Researcher: An arginine nestled among the binder's aspartate and tyrosine side chains marks this site on large ribosomal subunit protein bL17.

The target sequence is: MNAVKKARKFGRERNQRRAFLRSLAVSLIARGKIKTTLARAKELRPVAERLVTRAKRSENPVLAHRDARRFLPKEAAAKLVKEIAPRYGTRNGGYTRIIKLNRRSGDASRMAFIEFV

The starting nanobody is: QVQLVESGGGLVQPGGSLRLSCAASGFTFETSYDIDMGWFRQAPGQGLEAVAAIDLFIGDTYYADSVKGRFTISRDNSKNTLYLQMNSLRAEDTAVYYCAAGDYEDFGSTDANVYWGQGTLVTVSS

Folding the sequences together gives this model.
């Protein structure tokens, strides 16, 4: 048992970070391709790649779905496990692609597509 | 069942370095979605203090202000082992260091389902 005040601060930052990446991942899974800032696409890519890898490595789809639900809501987890991950049975990595776009405005964030390939 | 075994503690002079290890079993780092791990410490007569944490899935790390720049948390998925590299050690770093693992919502709370190792003693003294 511990009453660690500094760990509470860790928890808030971690929760905010996970919620942000979860939202992007859900959008990518639902649509297959999303437009966002280049920075956001780069942050999402390793998460999306890891989600596919873990879904592929599971020999039991029920367990894969339950495990994915630890990060993803029900519908996104189901689509990842049942539809997206099976596409890549013969591929090891490289499940996403980032396509850089022109800037939205002068000094604004550069936009990009991120998509499952 | 989850088990955590720390090692690497010992006696070191101020300014020295140590690397702590925490071998985990009962789950795998590579397949975890929402497990965080971290290092906590307890100096004699003091309460438990969070030192560093890592989100095993996202990969982000977090540090207490007192150790930022001196300590580095890391992991090796192939060995299922968590590390704490402690540099520029000071007398106030003397404590028993514990490895911990738990769900991200519970990690860092007082009543969470958090698994603890037995601890490893670090003594920083001349």
């Amino acid at each position: 048992m511990n009453a660690v005040k500094k760990a509470r601060k860790f928890g808030r930052e971690r929760n905010q970070r996970r919620a942000f990446l979860r939202s992007l991942a859900v959008s990518l899974i639902a649509r297959g391709k999303i437009k966002t800032t280049l920075a956001r696409a780069k942050e999402l890519r390793p998460v999306a790649e890891r989600l596919v890898t873990r879904a592929k490595r599971s020999e039991n789809p029920v367990l894969a779905h339950r495990d994915a639900r630890r990060f993803l809501p029900k519908e996104a987890a189901a689509k990842l496990v049942k539809e997206i991950a099976p596409r890549y049975g013969t591929r090891n990595g490289g499940y996403t692609r980032i396509i850089k776009l022109n800037r939205r405005s002068g000094d604004a964030s550069r936009m990009a597509f991120i998509e499952f390939v | 069942q989850v088990q955590l075994v720390e090692s690497g503690g010992g006696l070191v002079q101020p300014g020295g370095s140590l690397r702590l290890s925490c071998a985990a079993s009962g789950f795998t780092f590579e397949t975890s979605y929402d497990i965080d791990m971290g290092w906590f410490r307890q100096a004699p007569g003091q309460g438990l203090e969070a030192v560093a944490a890592i989100d095993l899935f996202i990969g982000d790390t977090y540090y207490a202000d007192s150790v930022k720049g001196r300590f580095t948390i890391s992991r090796d998925n192939s060995k299922n082992t968590l590390y704490l590299q402690m540099n520029s050690l000071r007398a106030e770093d003397t404590a028993v260091y514990y490895c911990a693992a738990g769900d991200y919502e519970d990690f860092g709370s007082t009543d969470a389902n958090v698994y603890w190792g037995q601890g490893t003693l670090v003594t920083v003294s001349s």

Modeller: That is target R14, on a helical surface rich in arginines. Numbering runs sequentially along each chain, not by an antibody scheme. Nothing here is measured; the structures and all effects on binding are computed.

Researcher: Binder D111, in CDR3, has no steady target contact. Does D111→R leave affinity intact?

Modeller: Yes, predicted affinity is about the same. The arginine finds no lasting partner either, and the starting design remains our template, the best design so far.

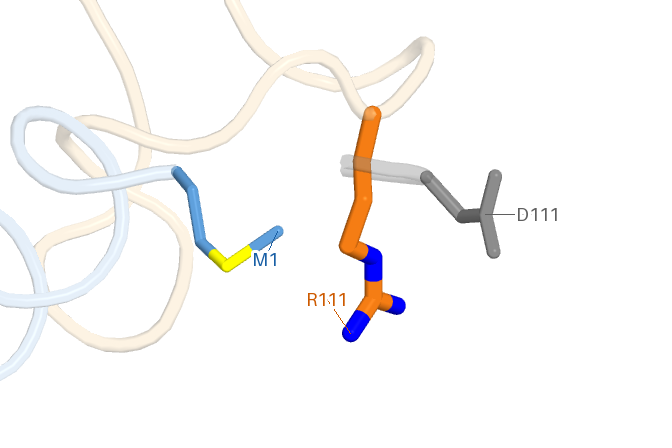
D111→R is shown near target M1, with the old side chain gray, the new one orange and target residues blue. Throughout, dashed lines are the polar contacts of just the one model drawn; some don't hold up in repeat predictions, and the text doesn't count them.

Researcher: Binder E30 contacts target R54 and R57; Y33 meets target R18, R54, D67, R70 and F71; D60 pairs with target R17; D103 has no steady partner. How does E30→Y/Y33→E/D60→Y/D103→N look for binding?

Modeller: Poor; predicted binding deteriorates sharply, with no reliable pose. Losing salt bridges and a well-packed ring could explain it, but no single substitution can be blamed.

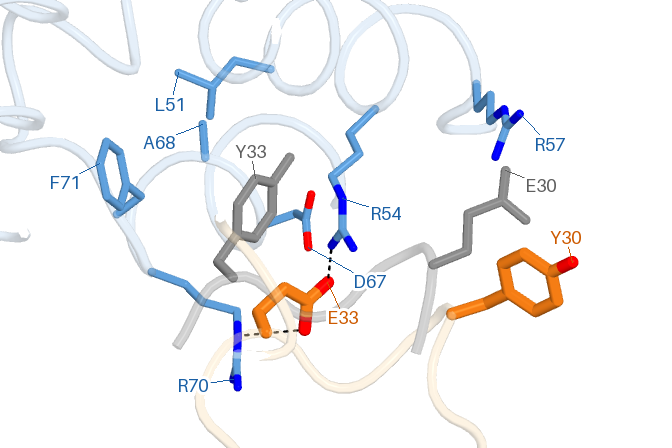
Y33→E and E30→Y are shown with target R54, R57, D67, R70 and F71.

Researcher: Binder D106, in CDR3, makes no stable contact. If D106→G were the only difference from the template, would binding remain the same?

Modeller: No, it is predicted to increase, so G106 joins the template. Glycine adds no contact, and binder Y33 loses its packing against target F71. The contacts don't explain the gain; greater loop freedom might.

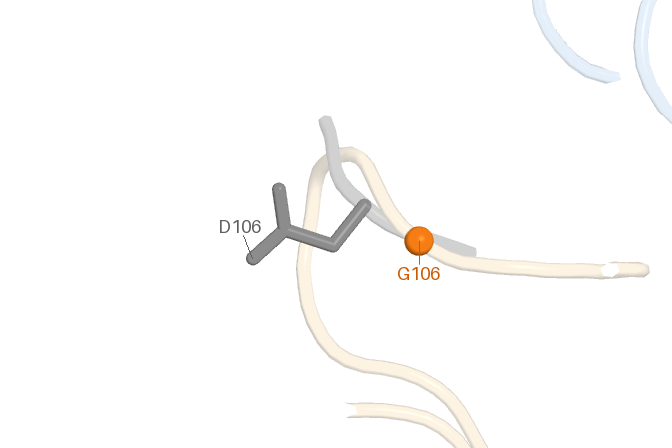
D106→G is shown, with no target residue close enough to draw.

Researcher: Binder D36 pairs with target R14, G108 grazes target A3 and V4, and binder T28 and D111 lack steady contacts. Rate T28→S/D36→L/G108→L/D111→R.

Modeller: Very harmful, by prediction. The candidate has no dependable pose, leaving the cause unresolved.

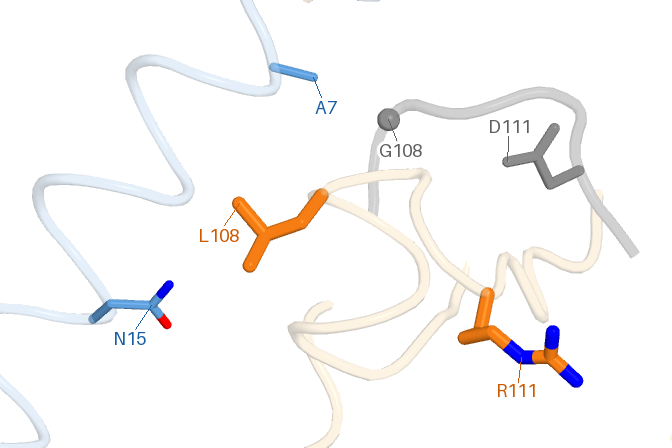
G108→L and D111→R are laid onto the earlier design's pose, with target A7 and N15.

Researcher: Binder A53, in CDR2, rests against target F10. Does A53→D preserve affinity?

Modeller: No, predicted affinity drops. The aspartate keeps that contact and forms a salt bridge with target R14, which binder F107 now touches too. However, binder D55 loses its bridge to that arginine and Y104 its packing, suggesting that the new acid displaces existing partners.

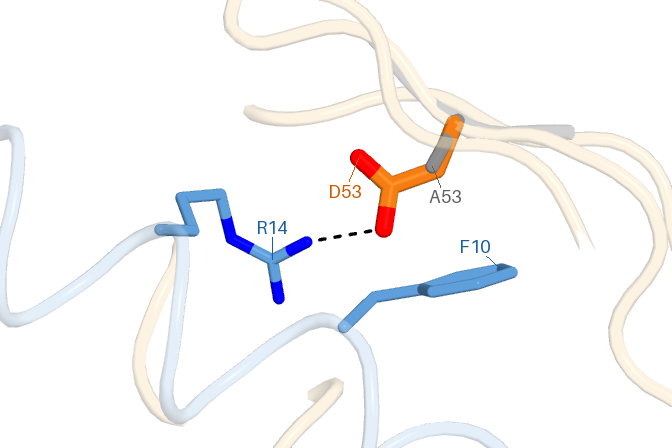
A53→D is shown with target F10 and R14.

Researcher: Binder Y62, in CDR2, lies against target F10, E13 and R14. How does Y62→W look?

Modeller: Poor; modelled binding falls steeply, and the pose becomes uncertain. The larger indole may not fit between those side chains.

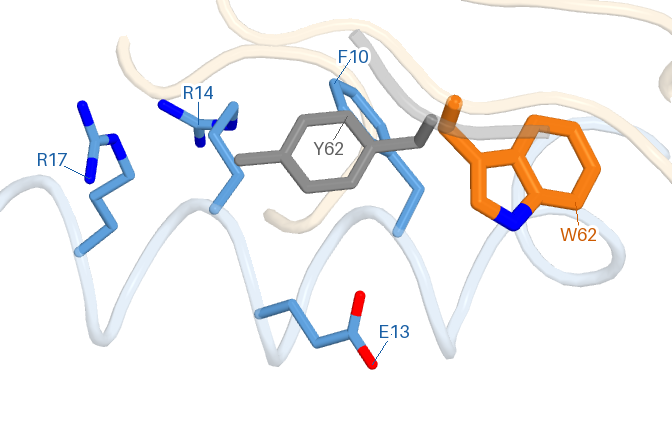
Y62→W is shown with target F10, E13, R14 and R17.

Researcher: If Y62→F, against those same neighbours, were the only change, would binding hold?

Modeller: No, it is expected to decrease, although the ring still meets target F10, E13 and R14. Binder Y104 loses target R14, while binder Y33 and F107 gain target F71 and A7, respectively. The hydroxyl seems to matter, though it has no evident hydrogen-bond partner.

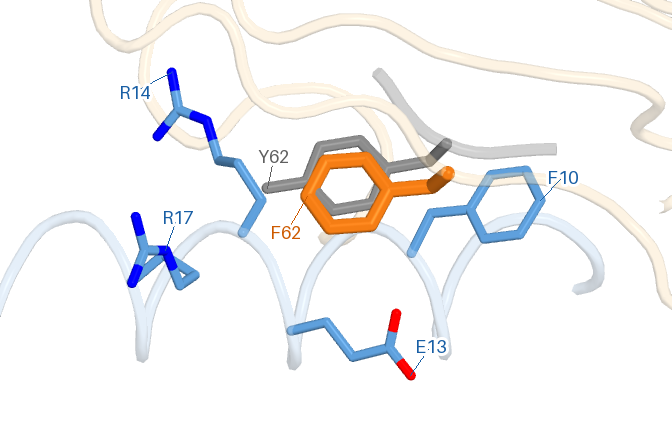
Y62→F is shown with target F10, E13, R14 and R17.

Researcher: Binder G102, in CDR3, has no lasting contact. Rate G102→I.

Modeller: Strongly beneficial in the predictions, and I102 enters the template. It only brushes target A7 and R8, but binder L48 gains a backbone hydrogen bond to target K6, A50 meets target K9, and F107 meets target R18. A branched residue may restrain the loop and settle the wider interface.

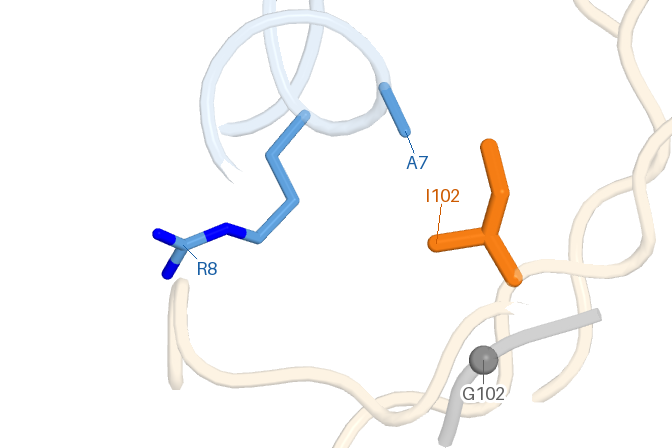
G102→I is shown with target A7 and R8.

Researcher: Binder D36, in CDR1, lies against target R14 and forms a salt bridge with it. Does affinity survive D36→L unchanged?

Modeller: No, computed affinity drops. Leucine keeps the packing but cannot pair with the charge, a plausible cost. Binder D34 trades its bridge with target R70 for one with R14, and binder F40 gains contacts with target A3 and K6 as binder L48 loses some.

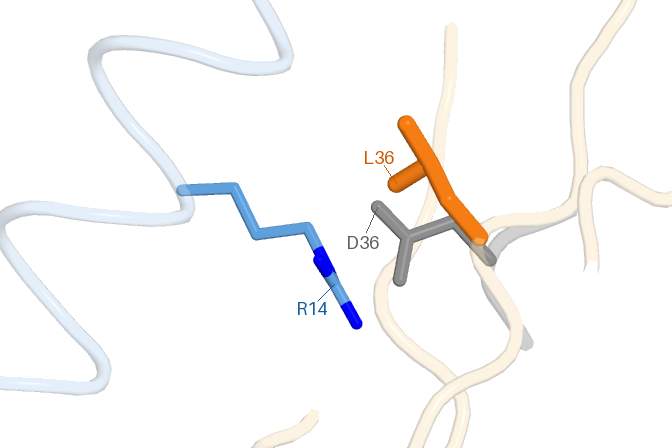
D36→L is shown with target R14.

Researcher: Binder G108, in CDR3, makes a backbone hydrogen bond to target N15. How does G108→L look?

Modeller: Unremarkable, with predicted binding essentially unchanged, so the template stays. Leucine keeps the bond and leans on target N15 and A19, apparently for little net gain.

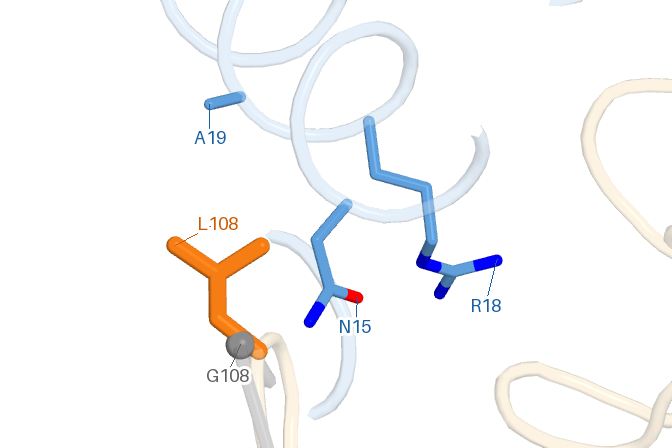
G108→L is shown with target N15, R18 and A19.

Researcher: Back at binder Y62, against target F10, E13 and R14, would binding stay the same with Y62→V alone?

Modeller: No, it is predicted to decrease greatly, without a convincing pose. Valine is probably too short to cover the surface that the ring spans.

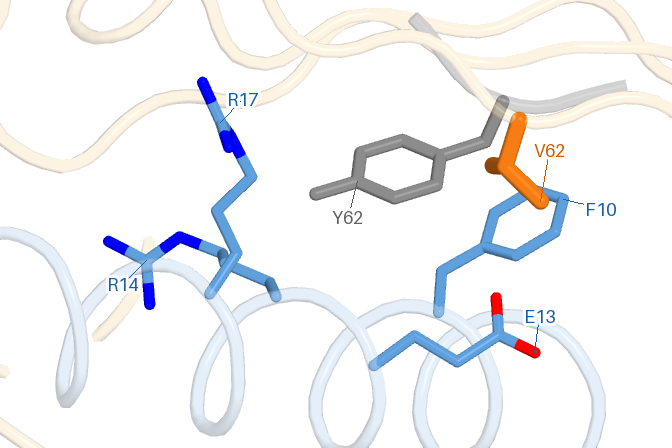
Y62→V is shown with target F10, E13, R14 and R17.

Researcher: Binder Y104, in CDR3, also sits against target R14. Rate Y104→E.

Modeller: Most likely very harmful: predicted binding falls far, and no clear pose emerges. An aromatic face can lie along an arginine, and an opposite charge apparently cannot replace that here.

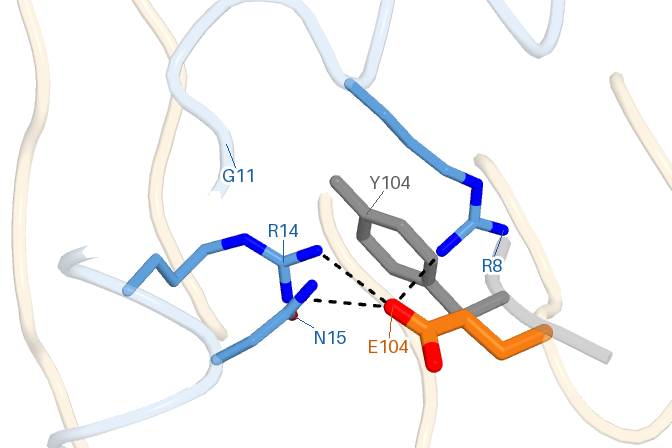
Y104→E is shown with target R8, G11, R14 and N15.

Researcher: Binder E30 and G108 make backbone hydrogen bonds to target R54 and N15, respectively; D60 pairs with target R17, and D111 skims target R8. Does E30→D/D60→I/G108→M/D111→S leave affinity intact?

Modeller: No, modelled affinity drops. Binder D30 keeps its bond and pairs with target R57, I60 retains only packing against target R17, M108 touches target N15 and A19 without the hydrogen bond, and S111 has no steady partner. The lost polar contacts may outweigh the gains, but the effects aren't separated.

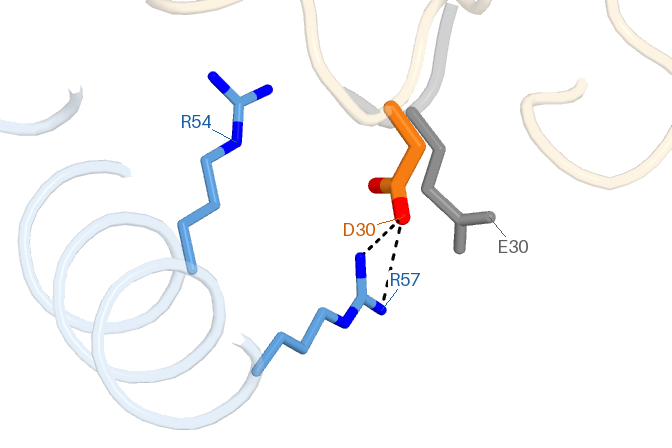
E30→D is shown with target R54 and R57.

Researcher: Binder D34, in CDR1, forms salt bridges with target R18 and R70. How does D34→W look?

Modeller: Neutral; predicted binding stays about level, and the template keeps D34. Tryptophan lies against target R18, R22 and F71 and hydrogen-bonds to the backbone of target R70, while binder D36 picks up a bridge to target R18. These gains may offset the lost bridges.

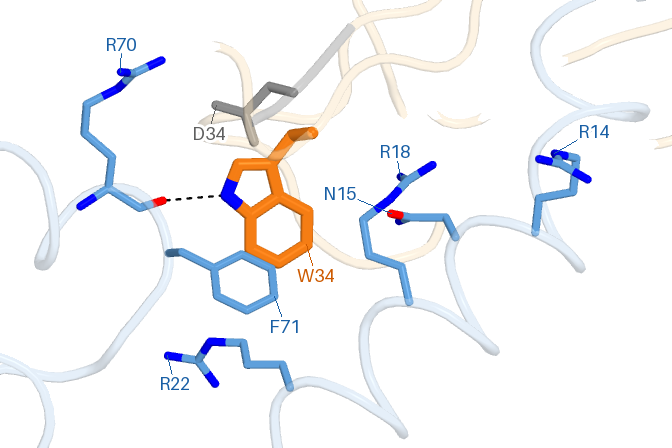
D34→W is shown with target R18, R22, R70 and F71.

Researcher: Binder Y33 contacts target R18, R54, D67, R70 and F71; D60 pairs with target R17; Y62 meets target F10, E13 and R14; V114 touches target V4 and A7. Would binding remain the same with Y33→Q/D60→E/Y62→N/V114→L?

Modeller: No, a large decrease is predicted, with no trustworthy pose. Losing the ring at binder position 62 is a reasonable suspect given the valine result, though the other substitutions may contribute.

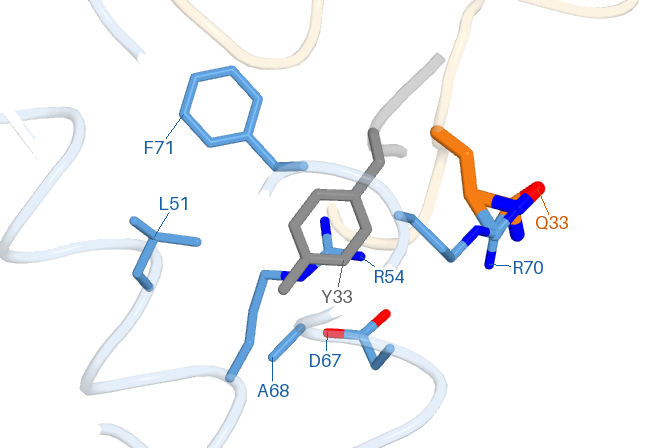
Y33→Q is shown with target R54, D67, R70 and F71.

Researcher: Binder D36 pairs with target R14, D103 has no steady contact, G108 hydrogen-bonds to target N15, and D111 grazes target R8. Rate D36→L/D103→E/G108→L/D111→R.

Modeller: Beneficial, by prediction, and this candidate becomes the template. Binder L36 rests on target R14, and L108 keeps the backbone bond to target N15 while adding packing there. Binder E103 and R111 have no steady partners, but F40, A50 and I58 gain target A3, A7 and R17, respectively.

No substitution earns the credit alone. Singly, D36→L looks harmful and G108→L and D111→R neutral, and together they fare badly alongside T28→S on a template lacking I102. Their effect seems to depend on the surrounding sequence.

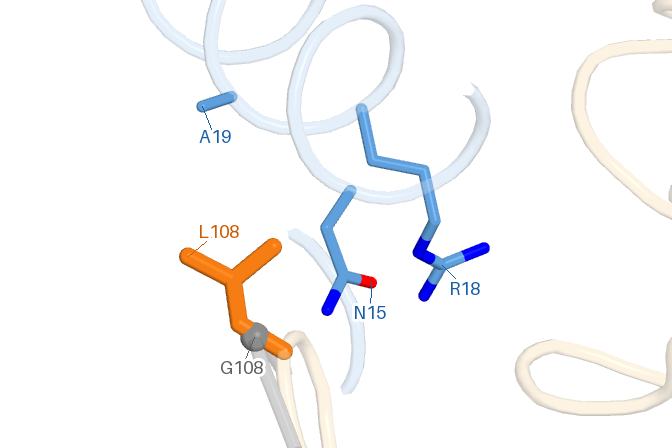
G108→L is shown with target N15, R18 and A19.

Researcher: Which design is best overall?

Modeller: That last candidate, predicted to bind far better than the start. It carries D36→L/G102→I/D103→E/D106→G/G108→L/D111→R.

Its sequence is: QVQLVESGGGLVQPGGSLRLSCAASGFTFETSYDILMGWFRQAPGQGLEAVAAIDLFIGDTYYADSVKGRFTISRDNSKNTLYLQMNSLRAEDTAVYYCAAIEYEGFLSTRANVYWGQGTLVTVSS

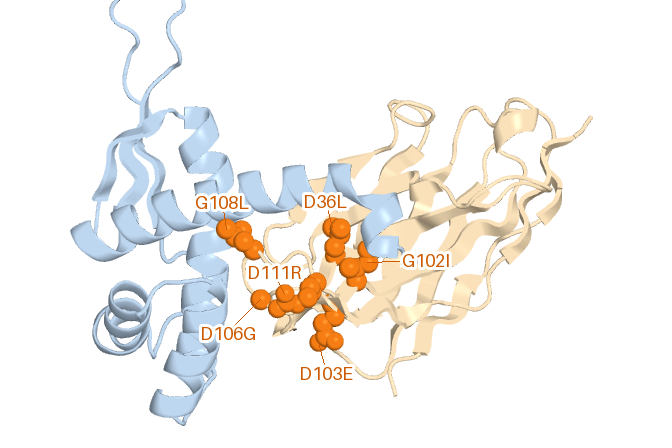
The final complex shows the target in pale blue and the binder in pale orange, with side chains that differ from the start as orange spheres.

Researcher: What does this target want from a binder?

Modeller: The predictions favor tyrosines around target R14: binder Y62, which also covers target F10 and E13, and binder Y104. In the modelled complex, binder Y33, F57 and I58 supply aromatic and aliphatic packing around target F71, while acids meet arginines: binder E30 with target R57, D34 with target R18, D55 with target R14 and R18, and D60 with target R17. Most of those roles rest on the structure rather than on single substitutions, and position 34 also accepts tryptophan. Hydrophobic framework residues, including binder F40, L48 and A50, cover the target's N-terminal end.

In CDR3, the predictions favor isoleucine at 102 and glycine at 106, perhaps for loop shape, since they make little or no direct contact. They argue against resizing binder Y62 or removing its hydroxyl, and against putting acids at binder positions 53 or 104 merely because the target is positively charged.